A helical minibinder against an Asgard ACT domain-containing protein

The target was an ACT domain-containing protein from the Asgard group.

Target sequence: MAKKDKKISKITIAKMLKLEPMKSVQLTSEFLEALKPEAGNYAVIILTPNTKIIRIIPTSTNKAYKIAIDIGKLTPDFLRRIGNLFLKLGVKALYSTGLCFMEEKCVFDGYIDSEEFDKIDVENLKAEIMAVEGITGLDITILEAE

Starting binder, 73 residues: SSFAEMLKAQMFQLFFQLYFAFMNELQDIAEIAGSSPEERREAKQIADDFFDLLEILWDIAMQFIREFERRRR

Computed backbone of the complex, before any changes:
């Protein structure tokens, strides 16, 4: 029988926390040491309410942008056109997600670091997105730390 | 109708999740592999192949949903 040489690599850091409706929760020093916040010392914090998952994503600046797209009809063509548009423009999201409430009511959310967003032609981005069939709305919101 | 509506919602959500999982990985790979015009062209070709596959899966899923709706009536 071959000798077992492998050890399971550590890929997660985990702690149990008590969630109380009227109290905030702090990230422990172990989490912060692993996140290694550097110059800027900021993160975007994103809660997805329907899954109750929070993501904390470090950023190099105190700003990020949220692109929200309302979709009246989700189609494979929409996914192809949006995906190719983002590749063409070099738009890399910090995080992207979407949810369909019903057949003809879906939402796409993308979060983009300001360092990346400032490189793009915003008016061209808006025009290209709104030209895609099925899109019924577009909102771009700045998230800025105080 | 309730079952068919839930099946549609789940299928749409699965396609969204497939899209995000693939696109996030592709963008990471393309950026890591560099920024040469050849590498960006390869990333686009891989993306187009994925979108072709996604379209096929979409058509199959919609066909299953329509068949379920038809059998109930």
């Amino acid at each position: 029988m071959a000798k077992k040489d492998k050890k399971i690599s550590k890929i997660t850091i985990a702690k149990m926390l008590k969630l109380e409706p009227m109290k905030s929760v702090q990230l422990t020093s172990e989490f912060l040491e692993a996140l290694k916040p550097e110059a800027g010392n900021y993160a975007v914090i994103i809660l997805t309410p329907n899954t109750k998952i929070i993501r904390i994503i470090p950023t190099s600046t105190n700003k990020a942008y949220k692109i929200a797209i309302d979709i009246g009809k989700l189609t494979p063509d929409f996914l192809r056109r949006i995906g190719n548009l983002f590749l063409k423009l070099g738009v890399k999201a910090l995080y992207s997600t979407g949810l369909c409430f019903m057949e003809e009511k879906c939402v796409f959310d993308g979060y983009i670091d300001s360092e990346e967003f400032d490189k793009i032609d915003v008016e061209n981005l808006k025009a290209e997105i709104m030209a895609v069939e099925g899109i019924t709305g577009l909102d771009i919101t700045i998230l800025e730390a105080e | 109708s309730s079952f068919a509506e839930m099946l549609k919602a789940q299928m749409f959500q699965l396609f969204f999740q497939l899209y995000f999982a693939f696109m996030n990985e592709l963008q990471d790979i393309a950026e890591i592999a560099g920024s040469s015009p050849e590498e960006r062209r390869e990333a686009k070709q891989i993306a187009d192949d994925f979108f072709d596959l996604l379209e096929i899966l979409w058509d199959i899923a919609m066909q299953f949903i329509r068949e379920f709706e038809r059998r109930r009536r």

The site comprised a target helix (P76 to L87), neighbouring strands (including S96 to M102 and C106 to F108) and loop residues such as L74, K92 and E103. Binder helix 1 lay against both the strands and the helix, while binder helix 2 ran along the helix. All structures and binding effects described here, however plausible, were computed and not measured.

1. Predicted binding, given F12R and W58Y, dropped. On helix 1, F12 had packed against target C100 and E103; on helix 2, W58 had covered target L74, T75 and P76. The variant could not be placed reliably. Lost nonpolar surface may have been responsible, but neither mutation was tested alone.

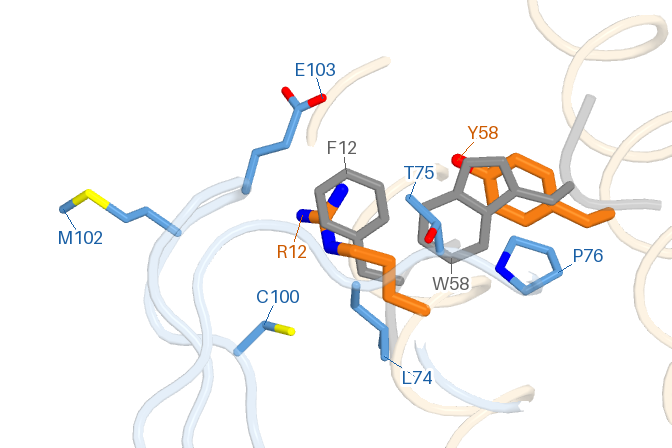
F12R and W58Y near target L74, P76, C100 and E103, with old side chains gray, new ones orange and target residues blue. In every panel, a dashed line is a polar contact in that particular model; the text counts only contacts that most of the models share.

2. The F20T variant, set against the running best, was predicted to be a roughly equivalent binder. F20, on helix 1, had lain across target S96, T97, G98 and F108, whereas T20 only grazed S96. The salt bridge from binder E31 to target K92 also disappeared. The contacts did not explain why these losses cost so little, and the mutation was not kept.

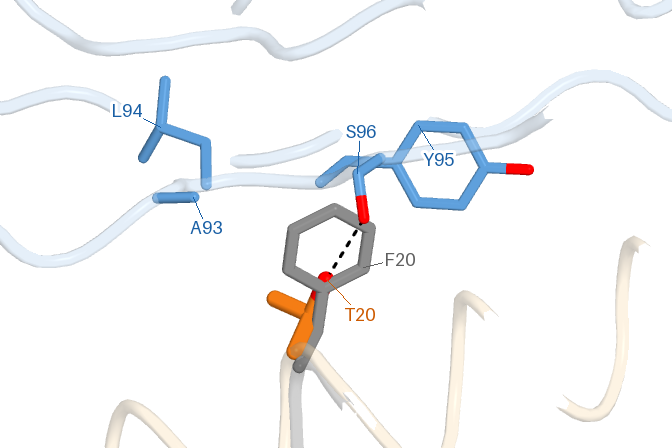
F20T near target Y95 and S96, with the old binder superposed on the new pose.

3. When introduced together, M23G and F51W impaired predicted binding. M23 (helix 1) had rested on target G83 and L87, and F51 (helix 2) on target R80, G83 and N84. No dependable pose emerged. Glycine removes a side chain and tends to destabilize helices, while tryptophan adds bulk, so either could have disturbed the fit.

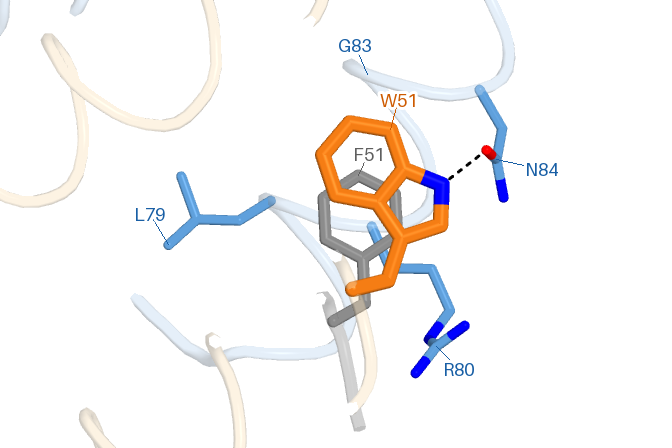
F51W beside target R80, G83 and N84.

4. For L26M, R40K and K44L, the computed verdict was that binding worsened. L26 (helix 1) had packed against target L87. On helix 2, K44 had only brushed target N84, and R40 had no persistent partner. The variant's placement was uncertain, leaving the cause unresolved.

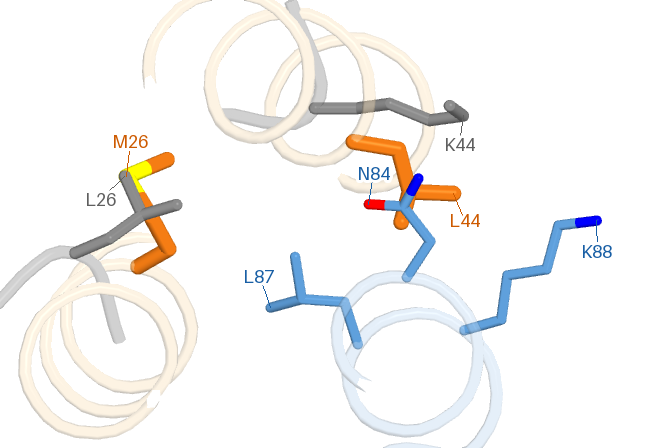
K44L and L26M near target N84, L87 and K88.

5. Comparing E55L with the running best, the predicted advantage went to the running best. E55, on helix 2, had packed against target P76 and formed a salt bridge with target R80. No reliable complex was obtained. Leucine cannot pair with arginine, which suggested that the charge mattered here.

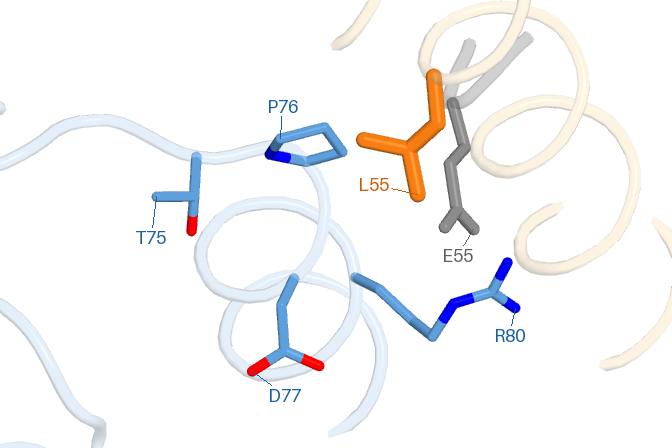
E55L near target P76 and R80, with the variant superposed on the earlier design's pose.

6. With F51Y, modelled binding fell. The mutation added only a hydroxyl to the ring that had sat on target R80, G83 and N84, yet the binder no longer had a well-defined position. The spot may have offered neither room nor a partner for a polar group.

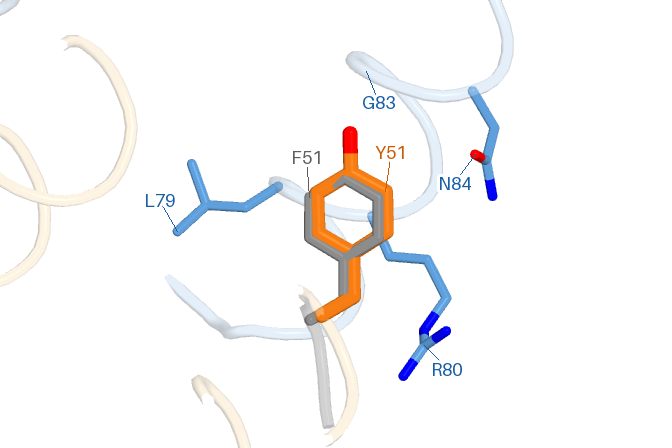
F51Y beside target L79, R80, G83 and N84.

7. The F51K variant was predicted to be a much weaker binder than the running best. It too lacked a trustworthy pose. Lysine probably replaced the flat nonpolar contact over target G83 poorly, and its positive charge may have been repelled by target R80.

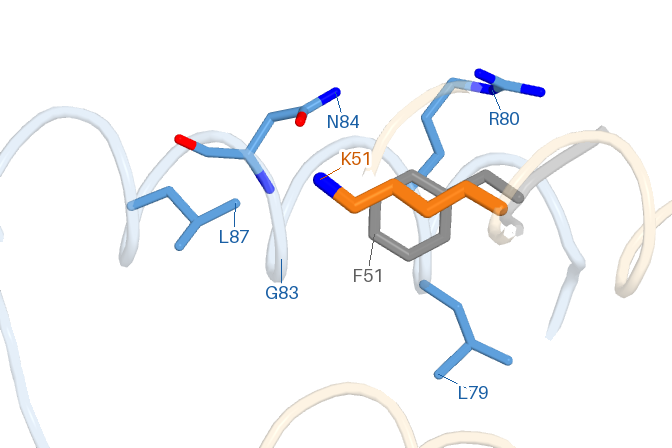
F51K near target R80, G83 and N84, with the variant superposed on the earlier design's pose.

8. Introducing Y19F and F20I into helix 1 greatly improved predicted binding. Y19 had packed on target L79 and G83 and hydrogen-bonded to the G83 backbone. F19 gave up that bond, kept the packing and added target I82, suggesting that the pocket suited a wholly nonpolar ring. I20 retained target S96, T97 and F108 but not G98, whose backbone now hydrogen-bonded to binder Q17. Binder F16 exchanged target L79 for I71, and binder Q27 lost its bond to the target V91 backbone. The mutations could not be credited separately, and both entered the running best.

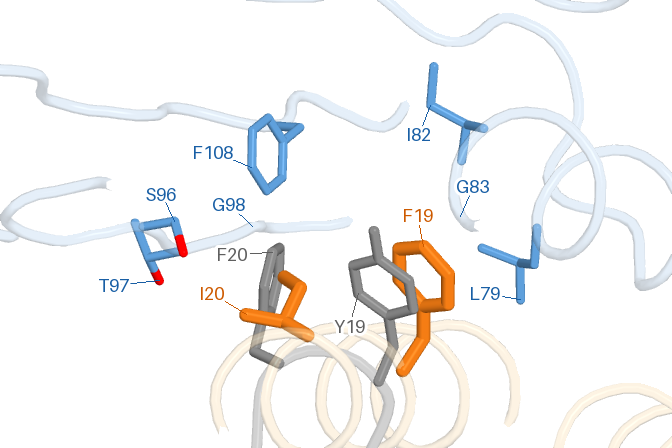
Y19F and F20I against target L79, I82, G83, S96, T97 and F108.

9. The computed verdict on F19Y, D28E and W58V was that binding worsened sharply. F19 had contacted target L79, I82 and G83, W58 had covered target L74 to P76, and D28 (helix 1) had no lasting contact by this stage. The variant could not be positioned with confidence. The restored hydroxyl and the much smaller side chain at 58 were both plausible causes.

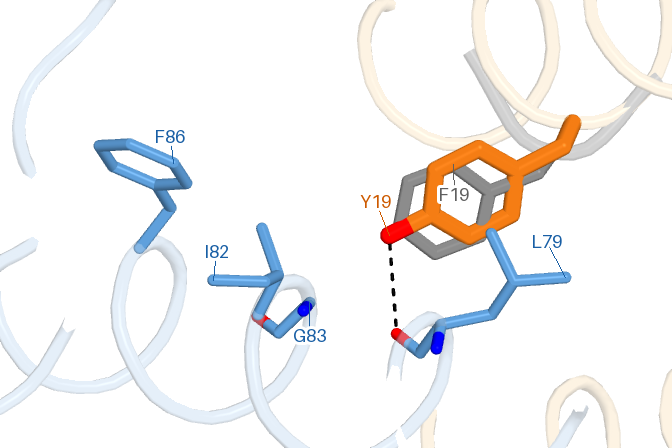
F19Y near target L79, I82, G83 and F86.

10. Between F16H with Q27M and the running best, the prediction strongly favored the running best. F16, on helix 1, had been nestled among target I71, L74, G98 to C100 and C106 to F108. The smaller, more polar H16 retained only G98 and F108. M27 traded a hydrogen bond to the target F86 backbone for packing on target F86, L87, G90 and V91. Poorer filling of the hydrophobic pocket was the likelier cause, although it was not isolated.

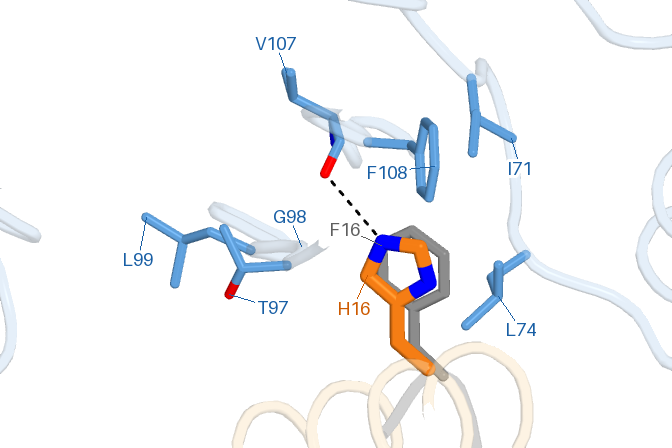
F16H among target I71, L74, G98, L99 and F108.

11. Expected binding rose with F12Q. F12 had by now packed only on target E103; Q12 kept that contact and added a hydrogen bond to the E103 backbone. A flexible side chain may have suited this polar loop better than a rigid ring. Binder F19 gained target F86, while binder F16 and L54 lost target C106 and L79, respectively. The variant became the running best.

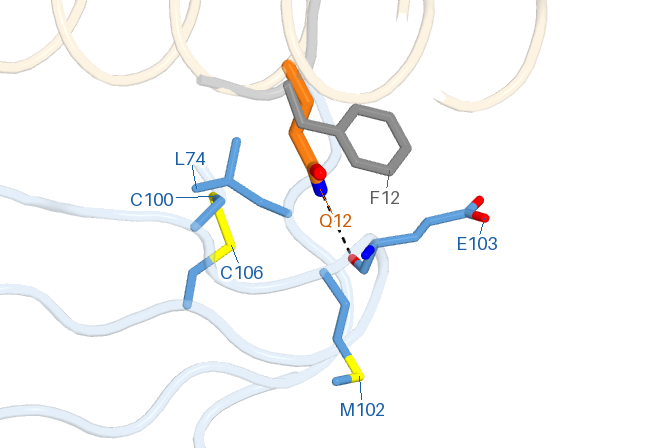
F12Q near target C100, M102 and E103.

12. The variant carrying A9I, F68I and R72L was computed to be a stronger binder than the running best. On helix 1, I9 packed against target M102, whereas A9 had made no sustained contact. Positions 68 and 72, on helix 2, had no stable target contact before or after, and binder F16 lost target C100. The new hydrophobic pairing was the simplest explanation, though untested alone. All three mutations were carried forward.

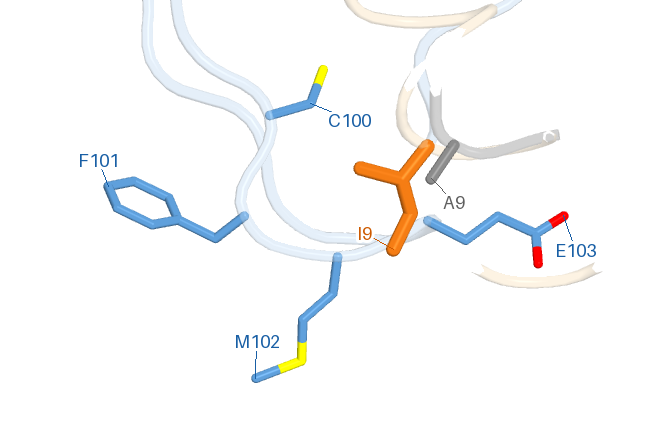
A9I near target F101 and M102.

13. When introduced, K8R and A47F had little effect on predicted binding. K8 (helix 1) had scarcely reached target E103, whereas R8 packed against it and formed a salt bridge. A47 (helix 2) had grazed target L87, whereas F47 covered target R80, G83, N84 and L87. These gains may have been offset: binder E5 approached the like-charged E103, binder F51 shifted from target G83 to L79, and binder W58 lost target L74. Neither mutation was kept.

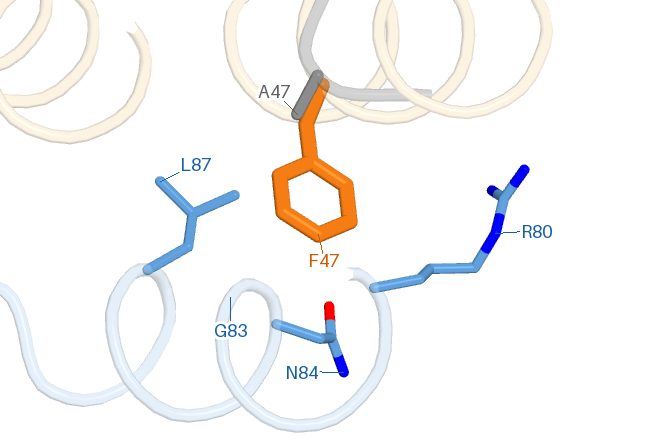
A47F against target R80, G83, N84 and L87.

14. For Q12M, Q13N and A43I, the computed verdict was improved binding. M12 still packed on target E103 but lacked the bonds Q12 had made to the target L74 and E103 backbones. N13 (helix 1) kept the hydrogen bond to the target C100 backbone, lost that to G98, and packed on C100 instead of L99. I43 (helix 2), like alanine, only brushed target L87. Binder F16 lost target I71, while binder K8 gained packing and a salt bridge with E103. That bridge may have helped, but the contacts did not clearly explain the gain. This candidate became the running best.

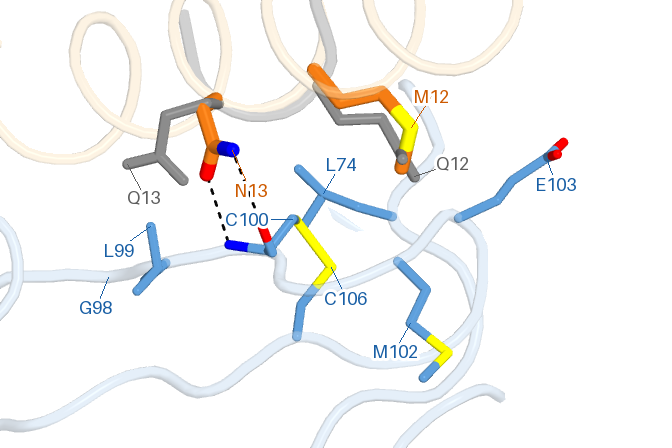
Q12M and Q13N near target G98, L99, C100 and E103.

15. Comparing F16L plus L26E with the running best, the modelled advantage lay with the running best. L16 kept target G98 and L99 but lost L74, C100, V107 and F108. E26 still packed on target L87, placing a charge against a nonpolar side chain. Binder N24 lost its hydrogen bond to target S96. New packing by binder I9 (target C100 and F101) and M12 (target L74) apparently did not compensate. Either mutation could have contributed.

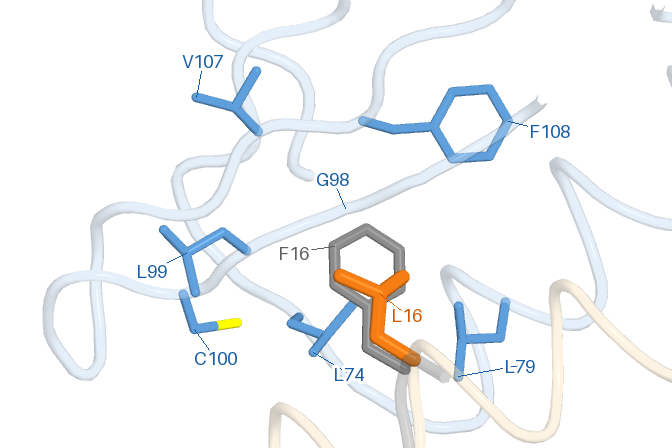
F16L among target L74, G98, L99, V107 and F108.

16. Given M12Q, L26I and F51M, predicted binding declined. Q12 regained the hydrogen bond to the target E103 backbone, but I26 barely reached target L87, where leucine had packed. M51 contacted target L79 and R80 in place of R80 and G83, and binder L54 lost L79. Looser packing along the target helix was a plausible, unproven cause.

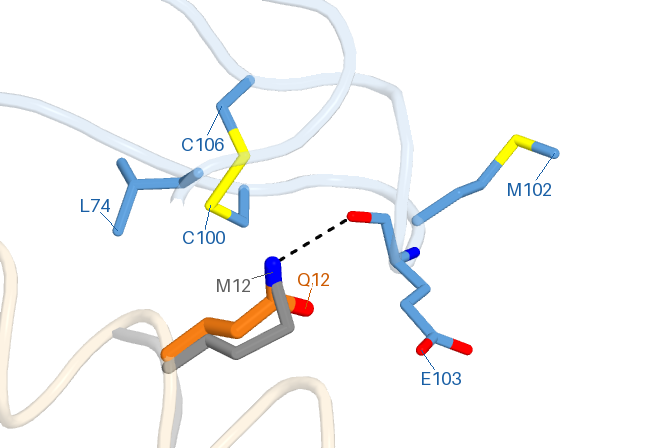
M12Q near target L74, C100 and E103.

The best design overall was candidate 14, which carried A9I, F12M, Q13N, Y19F, F20I, A43I, F68I and R72L. Its modelled interface was well defined, and it was predicted to bind far better than the start.

Final sequence: SSFAEMLKIQMMNLFFQLFIAFMNELQDIAEIAGSSPEERREIKQIADDFFDLLEILWDIAMQFIREIERRLR

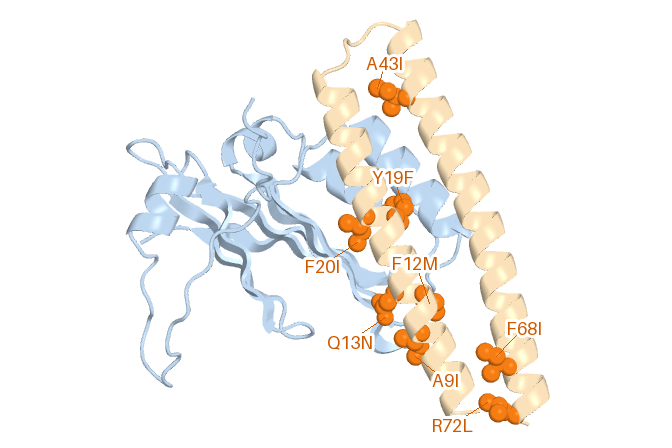
The final complex, with the target pale blue, the binder pale orange and side chains differing from the start as orange spheres.

The predictions favored a nonpolar core built on binder F16 in the pocket between target L74 and the strands, F19 against target L79, I82 and G83, and F51 over target R80 and G83. Binder I20 packed on the strands, M23 and L26 on target L87, and W58 on target T75 and P76. Apart from F51, support for these core residues came from combined mutations, and position 20 had tolerated threonine in the starting design.

Around this core, the predictions favored keeping acidic E55 at target R80, alongside D48 and D52. The best model also paired binder K8 and E31 with target E103 and K92, placed I9 on target M102, and used N13, Q17 and N24 to hydrogen-bond to the strands. Glutamine or methionine suited position 12. Tyrosine or lysine at 51 and leucine at 55 were predicted to weaken binding. Less certainly, the predictions argued against a hydroxyl at 19, smaller side chains at 16, 23 or 58, and replacing L26.